# Fitting a nanobody to Cas2

The surface this nanobody covers is a set of beta strands and an adjoining loop on Cas2, a CRISPR-associated endoribonuclease from Chondromyces crocatus. Every structure and binding verdict here comes from computation rather than experiment.

The target sequence: MENPVNDRPRKPWKAERPGAALGRSEPGPAHLLAIFDVSDDRARRKLTELCKDYGLTRFQWSAFEGQLTRNRREELFDRGKRLLDDAVGGGRFFIVGIGAREQAESLRLDTPGRPAPAPKEGP

The starting nanobody: QVQLQESGGGLVQAGGSLRLSCVASGRISSDTVMVWFRQAPGKERKFVAAIFQGYTSYAESVKGRFTISRDNAKNTVHLQMNSLKPEDTAVYYCHSVDVLTNVQYWGKGTQVTVSS

The two are predicted to dock like this:
């Protein structure tokens, strides 16, 4: 699987992010896109339901949009990570902020998950 | 390098309509979210609308009045603004976000002024 982290860290952006320095920004929701690429059908369905439980709306097949506070975004990411860690073949799960401030708060996961079971000999 | 340029702003009376355009100078992939933000004097930039692969999302304050659309052949995104209110007065910014690379661009903005 491709790792999309190449362009994520803009050194001055991350190190001098006003939200971090001002840590006390208003806790209002910020717009985001939650995107996952997961081949394990059960894990994919659970991620879909998880995104809906957080009030997000399907933007397309495996992409959801909506507004979450920072704490809720991190909770969603942590729960999605646990689902992917159990998924056969793993997958990718991104929460991409829309806007300059939200860019600095994007969360990205690309994990091998659980290995696919080895082919088994027939009886 | 992508440059985004907005146009179509101006002065309009309350209840009127405007259509904003944002033209991208470089290729904009299907993995790019196109977004409109607005900034009123003395306030933070606020989300207005987004479009990604034909799907749209709107701020609650503009739902039913504004429509975002995208013309891939012309590398252009539009914001049709109907039933304008004085509180819609702002500089409107076009914004692009590539969801795979997280590369983002901003336009320079276009002024919209709605008089009562």
């Amino acid at each position: 699987m491709e790792n999309p982290v190449n362009d994520r860290p803009r050194k001055p952006w991350k190190a001098e992010r006003p939200g971090a320095a001002l840590g006390r920004s208003e806790p209002g929701p910020a717009h985001l896109l939650a995107i996952f690429d997961v081949s394990d059908d059960r894990a994919r369905r659970k991620l879909t339901e998880l995104c809906k439980d957080y009030g997000l709306t399907r933007f397309q097949w495996s992409a959801f949009e909506g507004q979450l506070t920072r704490n809720r975004r991190e909770e969603l990411f942590d729960r999605g990570k646990r689902l992917l860690d159990d998924a056969v073949g793993g997958g990718r799960f991104f929460i991409v902020g829309i806007g300059a401030r939200e860019q600095a708060e994007s969360l990205r996961l690309d994990t091998p998950g659980r290995p696919a079971p080895a082919p088994k000999e027939g009886p | 390098q992508v440059q985004l340029q907005e146009s179509g702003g101006g002065l309009v009376q309350a209840g009127g309509s405007l259509r904003l355009s944002c033209v991208a100078s470089g290729r904009i992939s299907s993995d790019t979210v196109m977004v409109w933000f607005r900034q009123a004097p003395g306030k933070e930039r606020k989300f207005v609308a987004a479009i990604f692969q034909g799907y749209t999302s709107y701020a609650e304050s503009v739902k039913g009045r504004f429509t975002i659309s995208r013309d891939n052949a012309k590398n252009t995104v539009h914001l049709q603004m109907n039933s304008l209110k004085p509180e819609d007065t702002a500089v409107y910014y076009c914004h692009s976000v590539d969801v795979l690379t997280n590369v983002q661009y901003w336009g320079k903005g276009t002024q919209v002024t709605v008089s009562s």

Residues are numbered sequentially along each chain, without an antibody numbering scheme. The nanobody starts out touching Cas2 with its framework and all three binding loops, CDR1 to CDR3. Each candidate is made from the best design so far, the baseline, and compared with it.

## F52Q

What does F52Q do to binding? The prediction is a reduction. Phe52 in CDR2 rests against the target's Leu33 and Phe59, and the glutamine version has no reliable pose. A polar amide probably substitutes poorly for a ring among these hydrophobic neighbors.

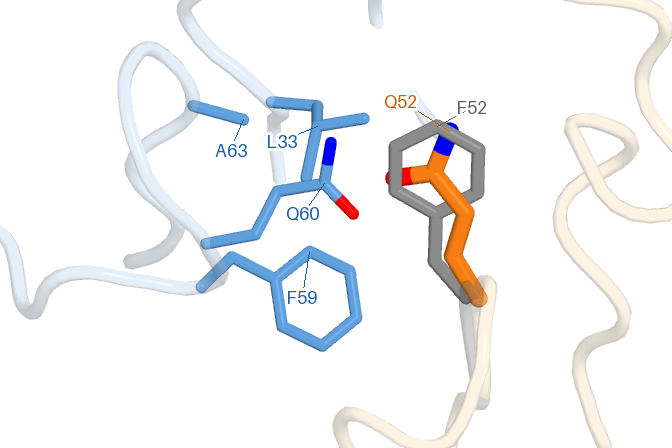
F52Q overlaid on the baseline pose, with the old side chain gray, the new one orange, and target Leu33, Phe59, Gln60 and Ala63 blue. Throughout, dashed lines are the polar contacts of just the one model drawn; the text counts only contacts that most of the models share.

## V35P and V97T

What happens to binding with V35P and V97T? It is predicted to fall, and the candidate cannot be placed confidently. Val35 in CDR1 sits against target Ile98, while Val97 in CDR3 grazes target Val96 and Gly97. Proline may disturb the backbone and threonine adds polarity, but their effects cannot be separated.

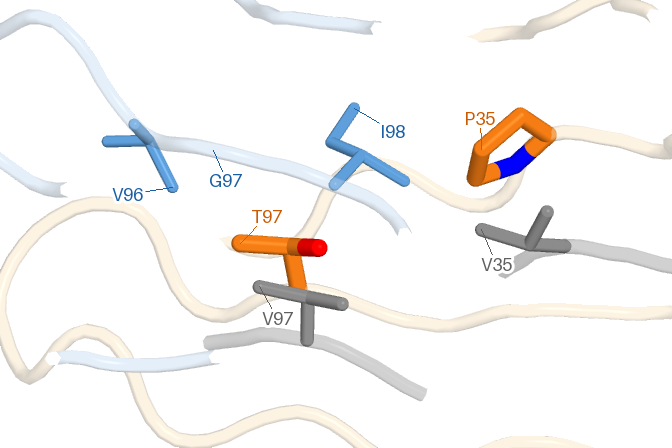
V35P and V97T beside target Val96, Gly97 and Ile98.

## T56Y and S57K

Would T56Y with S57K be preferred over the baseline? No, the baseline is predicted to bind better. In CDR2, Thr56 brushes target Phe59 and Ser57 hydrogen-bonds to target Glu65. Lysine could in principle pair with that glutamate, but no convincing pose emerges, perhaps because the larger side chains fit poorly.

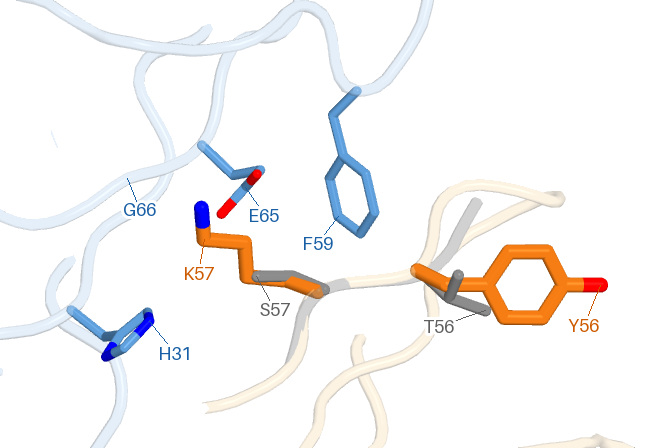
T56Y and S57K overlaid on the baseline pose near target His31, Phe59 and Glu65.

## V33P

Does V33P make the nanobody bind more tightly? No, less tightly, by the prediction. Val33 in CDR1 only skims target Leu33, yet the proline version has no dependable pose. With so little contact to lose, the cost may lie in the loop's shape.

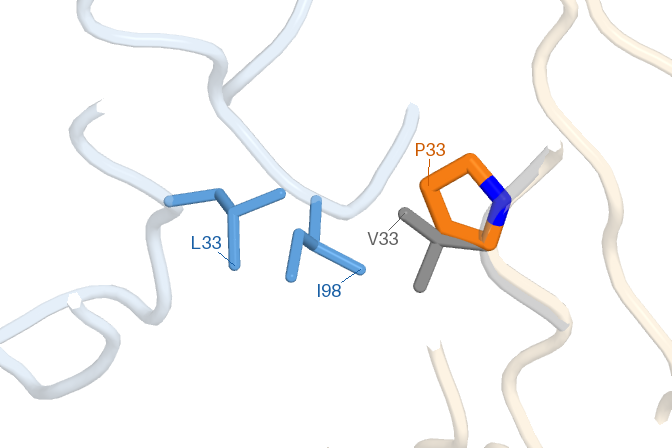
V33P overlaid on the baseline pose near target Leu33 and Ile98.

## T56A

What is the outcome of T56A? A predicted improvement, making this the new baseline. Both threonine and alanine at this CDR2 position make only glancing contact with target Phe59, so the contacts do not explain the gain.

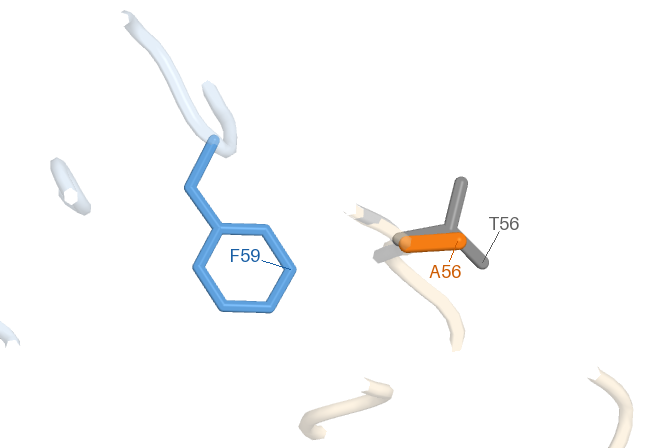
T56A beside target Phe59, with the old binder overlaid on the new pose.

## Q104N

Where does binding go with Q104N? Up, in the model, and the mutation is kept. Gln104 in CDR3 hydrogen-bonds to the backbone of target Gly97, whereas the shorter asparagine just grazes target Gln103. Why giving up that bond should help is unclear.

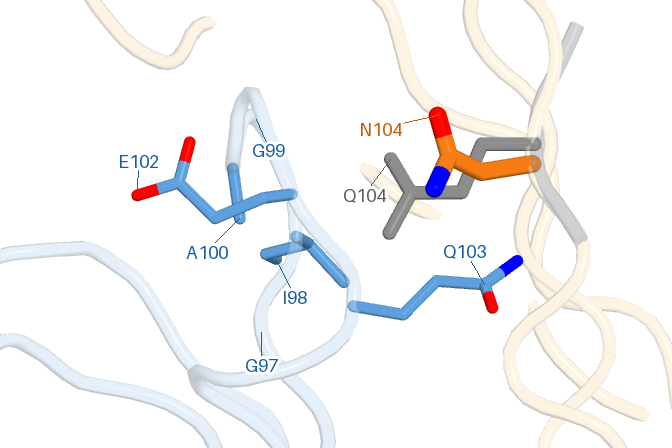
Q104N near target Gly97, Ile98, Glu102 and Gln103.

## S57T, N102G and V103P

Is a candidate with S57T, N102G and V103P preferable? No, the prediction favors the baseline. Binder Thr57 still meets target Phe59 but lacks serine's hydrogen bond to target Glu65. In CDR3, Gly102 trades asparagine's contacts with target Gln103 and Ser106 for a backbone bond to target Ala104. Pro103 brushes target Gln103, where valine had no steady partner.

The pose shifts, adding hydrogen bonds elsewhere but separating binder Ala50 from target Phe59. No single mutation can be blamed.

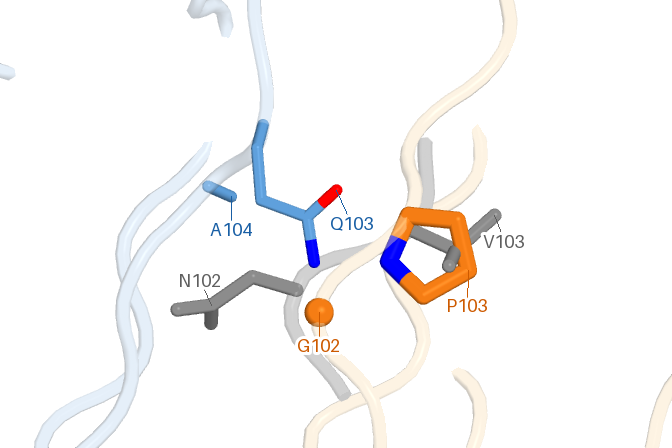
N102G and V103P in the new pose, near target Gln103 and Ala104.

## V97L

Does V97L tighten binding? No, it is predicted to loosen it. The longer CDR3 side chain keeps valine's contact with target Val96 and also reaches target Gln103, but binder His95 loses its hydrogen bond to the backbone of target Gly99. In this pose, that loss may outweigh the extra packing.

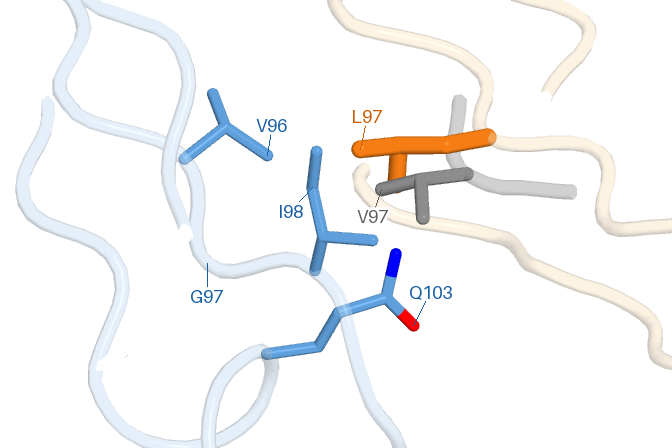
V97L beside target Val96, Gly97, Ile98 and Gln103.

## L100S

What does L100S mean for binding? A computed reduction. Leu100 in CDR3 lies against target Phe94, and its backbone hydrogen-bonds to target Arg108. Serine also bonds to that arginine but gives up the hydrophobic contact. The pose shifts too, and binder Ala50 leaves target Phe59. New contacts from binder Val33 and Asn102 apparently do not compensate.

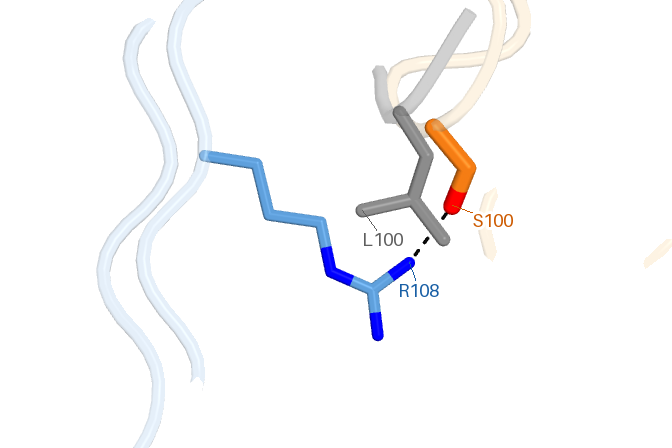
L100S in the new pose, beside target Arg108.

## V35E, Y55V and L100F

How does binding respond to V35E, Y55V and L100F? It is predicted to drop sharply, with no trustworthy pose. In the baseline, binder Val35, Tyr55 and Leu100 lie against target Ile98, Gln60 and Phe94, respectively. A charged glutamate facing isoleucine is a plausible problem, though any of the three could contribute.

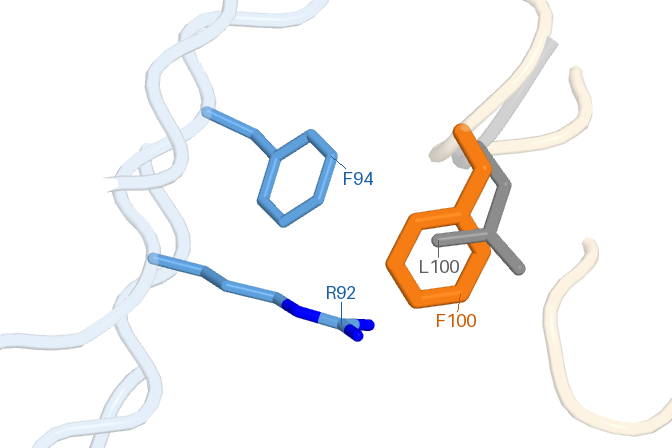
L100F overlaid on the baseline pose near target Arg92 and Phe94.

## V35W

Would V35W be the better choice? No, the baseline is expected to bind far better. Tryptophan replaces the compact valine that meets target Ile98, and the candidate cannot be placed reliably. Both residues are hydrophobic, so bulk is the likelier trouble.

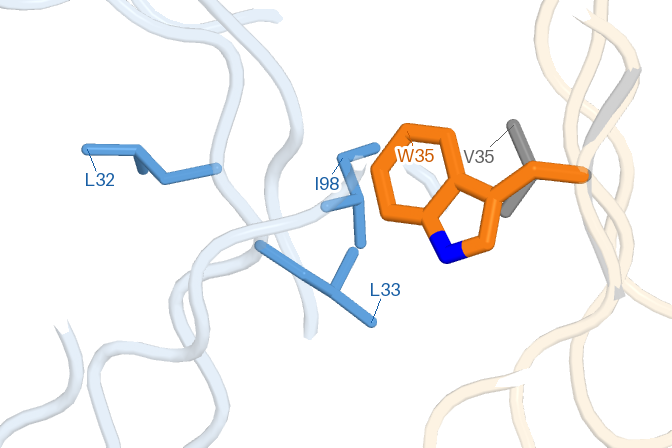
V35W overlaid on the baseline pose near target Leu32, Leu33 and Ile98.

## A56F

Does the A56F candidate bind more tightly? No, its predicted binding is weaker. Binder Ala56 skims target Phe59, and phenylalanine manages only light contact with that residue and target Gln60. The pose shifts, adding CDR3 contacts but pulling binder Ala50 off target Phe59. Together with the threonine and tyrosine results, this suggests that position 56 suits a small residue.

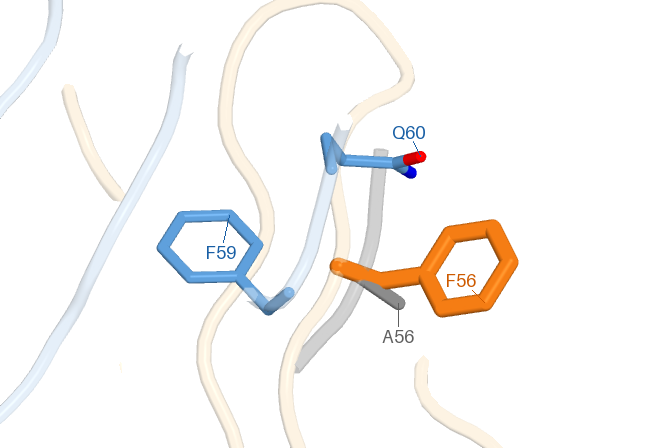
A56F in the new pose, beside target Phe59 and Gln60.

## V33A and Q53L

What comes of V33A with Q53L? A predicted improvement, and both join the baseline. Binder Ala33 gives up valine's packing against target Leu33 and just brushes target Val96. In CDR2, Gln53 only grazed target Gln60, while Leu53 settles against target Phe94, a natural hydrophobic partner.

The pose shifts: binder Phe52 gains target Phe94 and Val96, and binder Asp31 forms a salt bridge with target Arg108. These gains seem to outweigh contacts lost by binder Ala50, Leu100 and Asn102, though neither mutation can be credited alone.

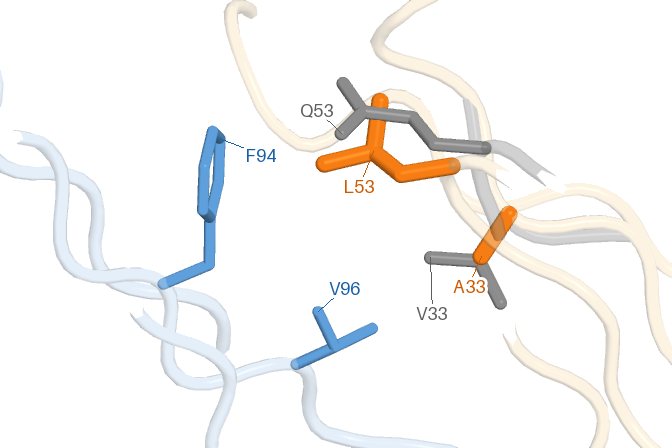
V33A and Q53L in the new pose, near target Phe94 and Val96.

## A50V, V97L and L100S

What happens with A50V, V97L and L100S? Predicted binding rises, and all three are carried forward. In CDR2, Val50 packs against target Leu33 and Ile98, which alanine hardly reached. Binder Leu97 keeps valine's light contacts, and Ser100 has less contact with target Arg108 than leucine did. Framework Phe37 and Arg45 gain packing against target Ala100.

V97L and L100S each hurt earlier, so it is tempting to credit Val50 with filling a hydrophobic gap. But the pose has since changed, and A50V is not tested alone.

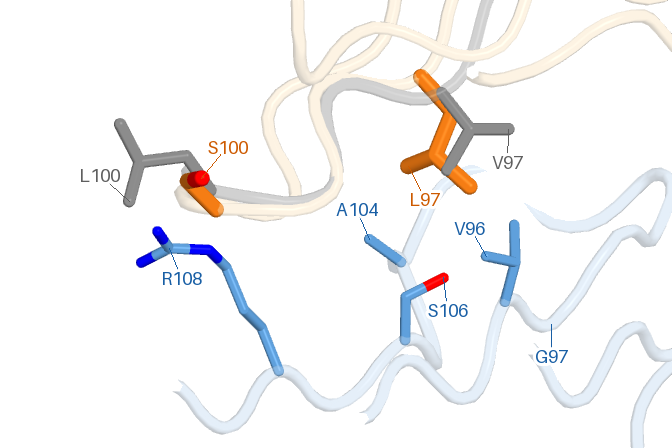
V97L and L100S near target Val96, Gly97, Ser106 and Arg108.

## N102L

Would N102L be preferred for engaging Cas2? No, the baseline is predicted to bind far better. Asn102 in CDR3 rests on target Ala104 and Ser106 and hydrogen-bonds to the latter's backbone. Leucine meets target Val96, Ser106 and Arg108, but its side chain cannot make that bond. The pose shifts, taking binder Phe37 and Arg45 off target Ala100 and binder Phe52 off target Phe94. Asparagine may help hold the wider interface in place.

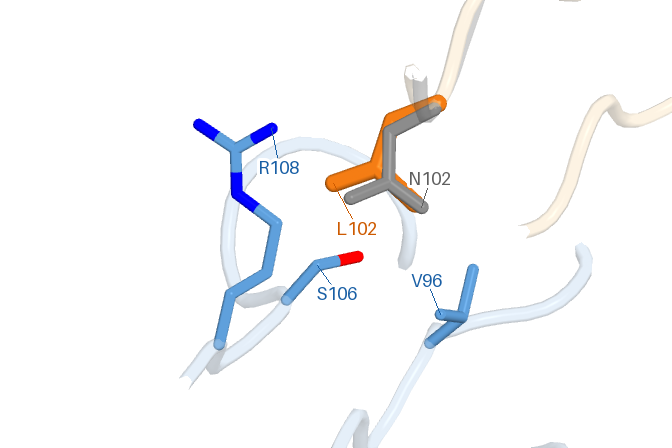
N102L in the new pose, beside target Val96, Ser106 and Arg108.

## A33T and Y58W

Do A33T and Y58W give tighter binding? No, predicted binding is much weaker, and no pose is dependable. Binder Ala33 lightly touches target Val96, and Tyr58 in CDR2 skims target His31 and Glu65. Both replacements are larger, so crowding is possible, but these faint contacts do not explain so large a drop.

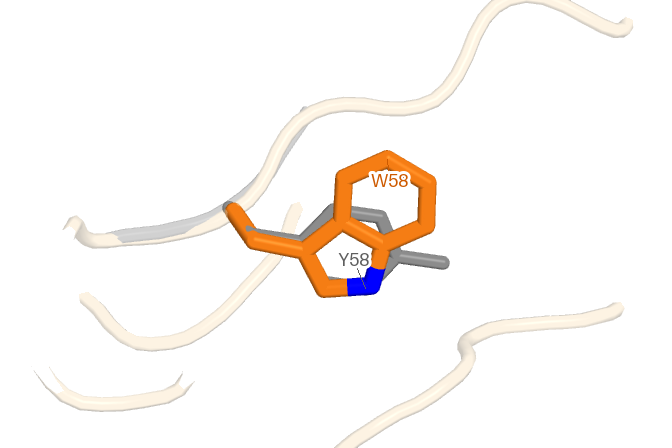
Y58W overlaid on the baseline pose, with no target residue close enough to draw.

## F52P

What is the effect of F52P? A large predicted reduction, with no reliable placement. Binder Phe52 now sits against target Ile35, Phe94 and Val96. Proline removes the ring and constrains the backbone, and the earlier glutamine result also suggests that the ring matters.

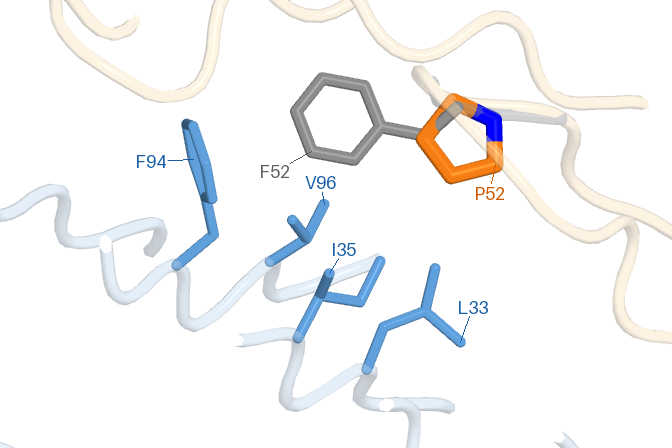
F52P overlaid on the baseline pose near target Leu33, Ile35, Phe94 and Val96.

## What Cas2 wants from a binder

The best design carries V33A, A50V, Q53L, T56A, V97L, L100S and Q104N. It is predicted to bind far better than the start, with moderate confidence in the modelled interface.

Its sequence: QVQLQESGGGLVQAGGSLRLSCVASGRISSDTAMVWFRQAPGKERKFVAVIFLGYASYAESVKGRFTISRDNAKNTVHLQMNSLKPEDTAVYYCHSLDVSTNVNYWGKGTQVTVSS

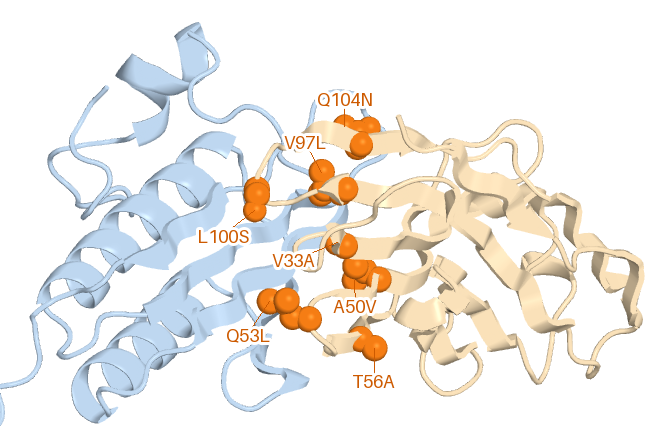
The whole final complex, with Cas2 pale blue, the nanobody pale orange and the changed side chains as orange spheres.

The predictions favor hydrophobic side chains across the target's strands. Binder Val35, Phe37, Phe47 and Val50 gather around target Ile98. Binder Phe52, Leu53 and Val99 cover target Phe94, while binder Tyr55 lies against target Ile35 and Phe59. Framework Phe37, Arg45 and Trp106 meet the target's loop at Ala100.

Around that core, the favored design has polar partners. Binder Asp31 and Lys63 form salt bridges with target Arg108 and Glu65, respectively. Binder Ser57 hydrogen-bonds to target His31 and Glu65, and binder Asn102 to the backbone of target Ser106.

On the nanobody, the predictions favor a small residue at 56 and, less certainly, at 33. They argue against bulk at 35, proline at 33, losing the ring at 52 and replacing Asn102 with leucine. Charge or proline at 35 is also suspect, though each appears only alongside other mutations. Positions 97 and 100 are best judged in context, since mutations that lower predicted binding alone can still belong to a better combination.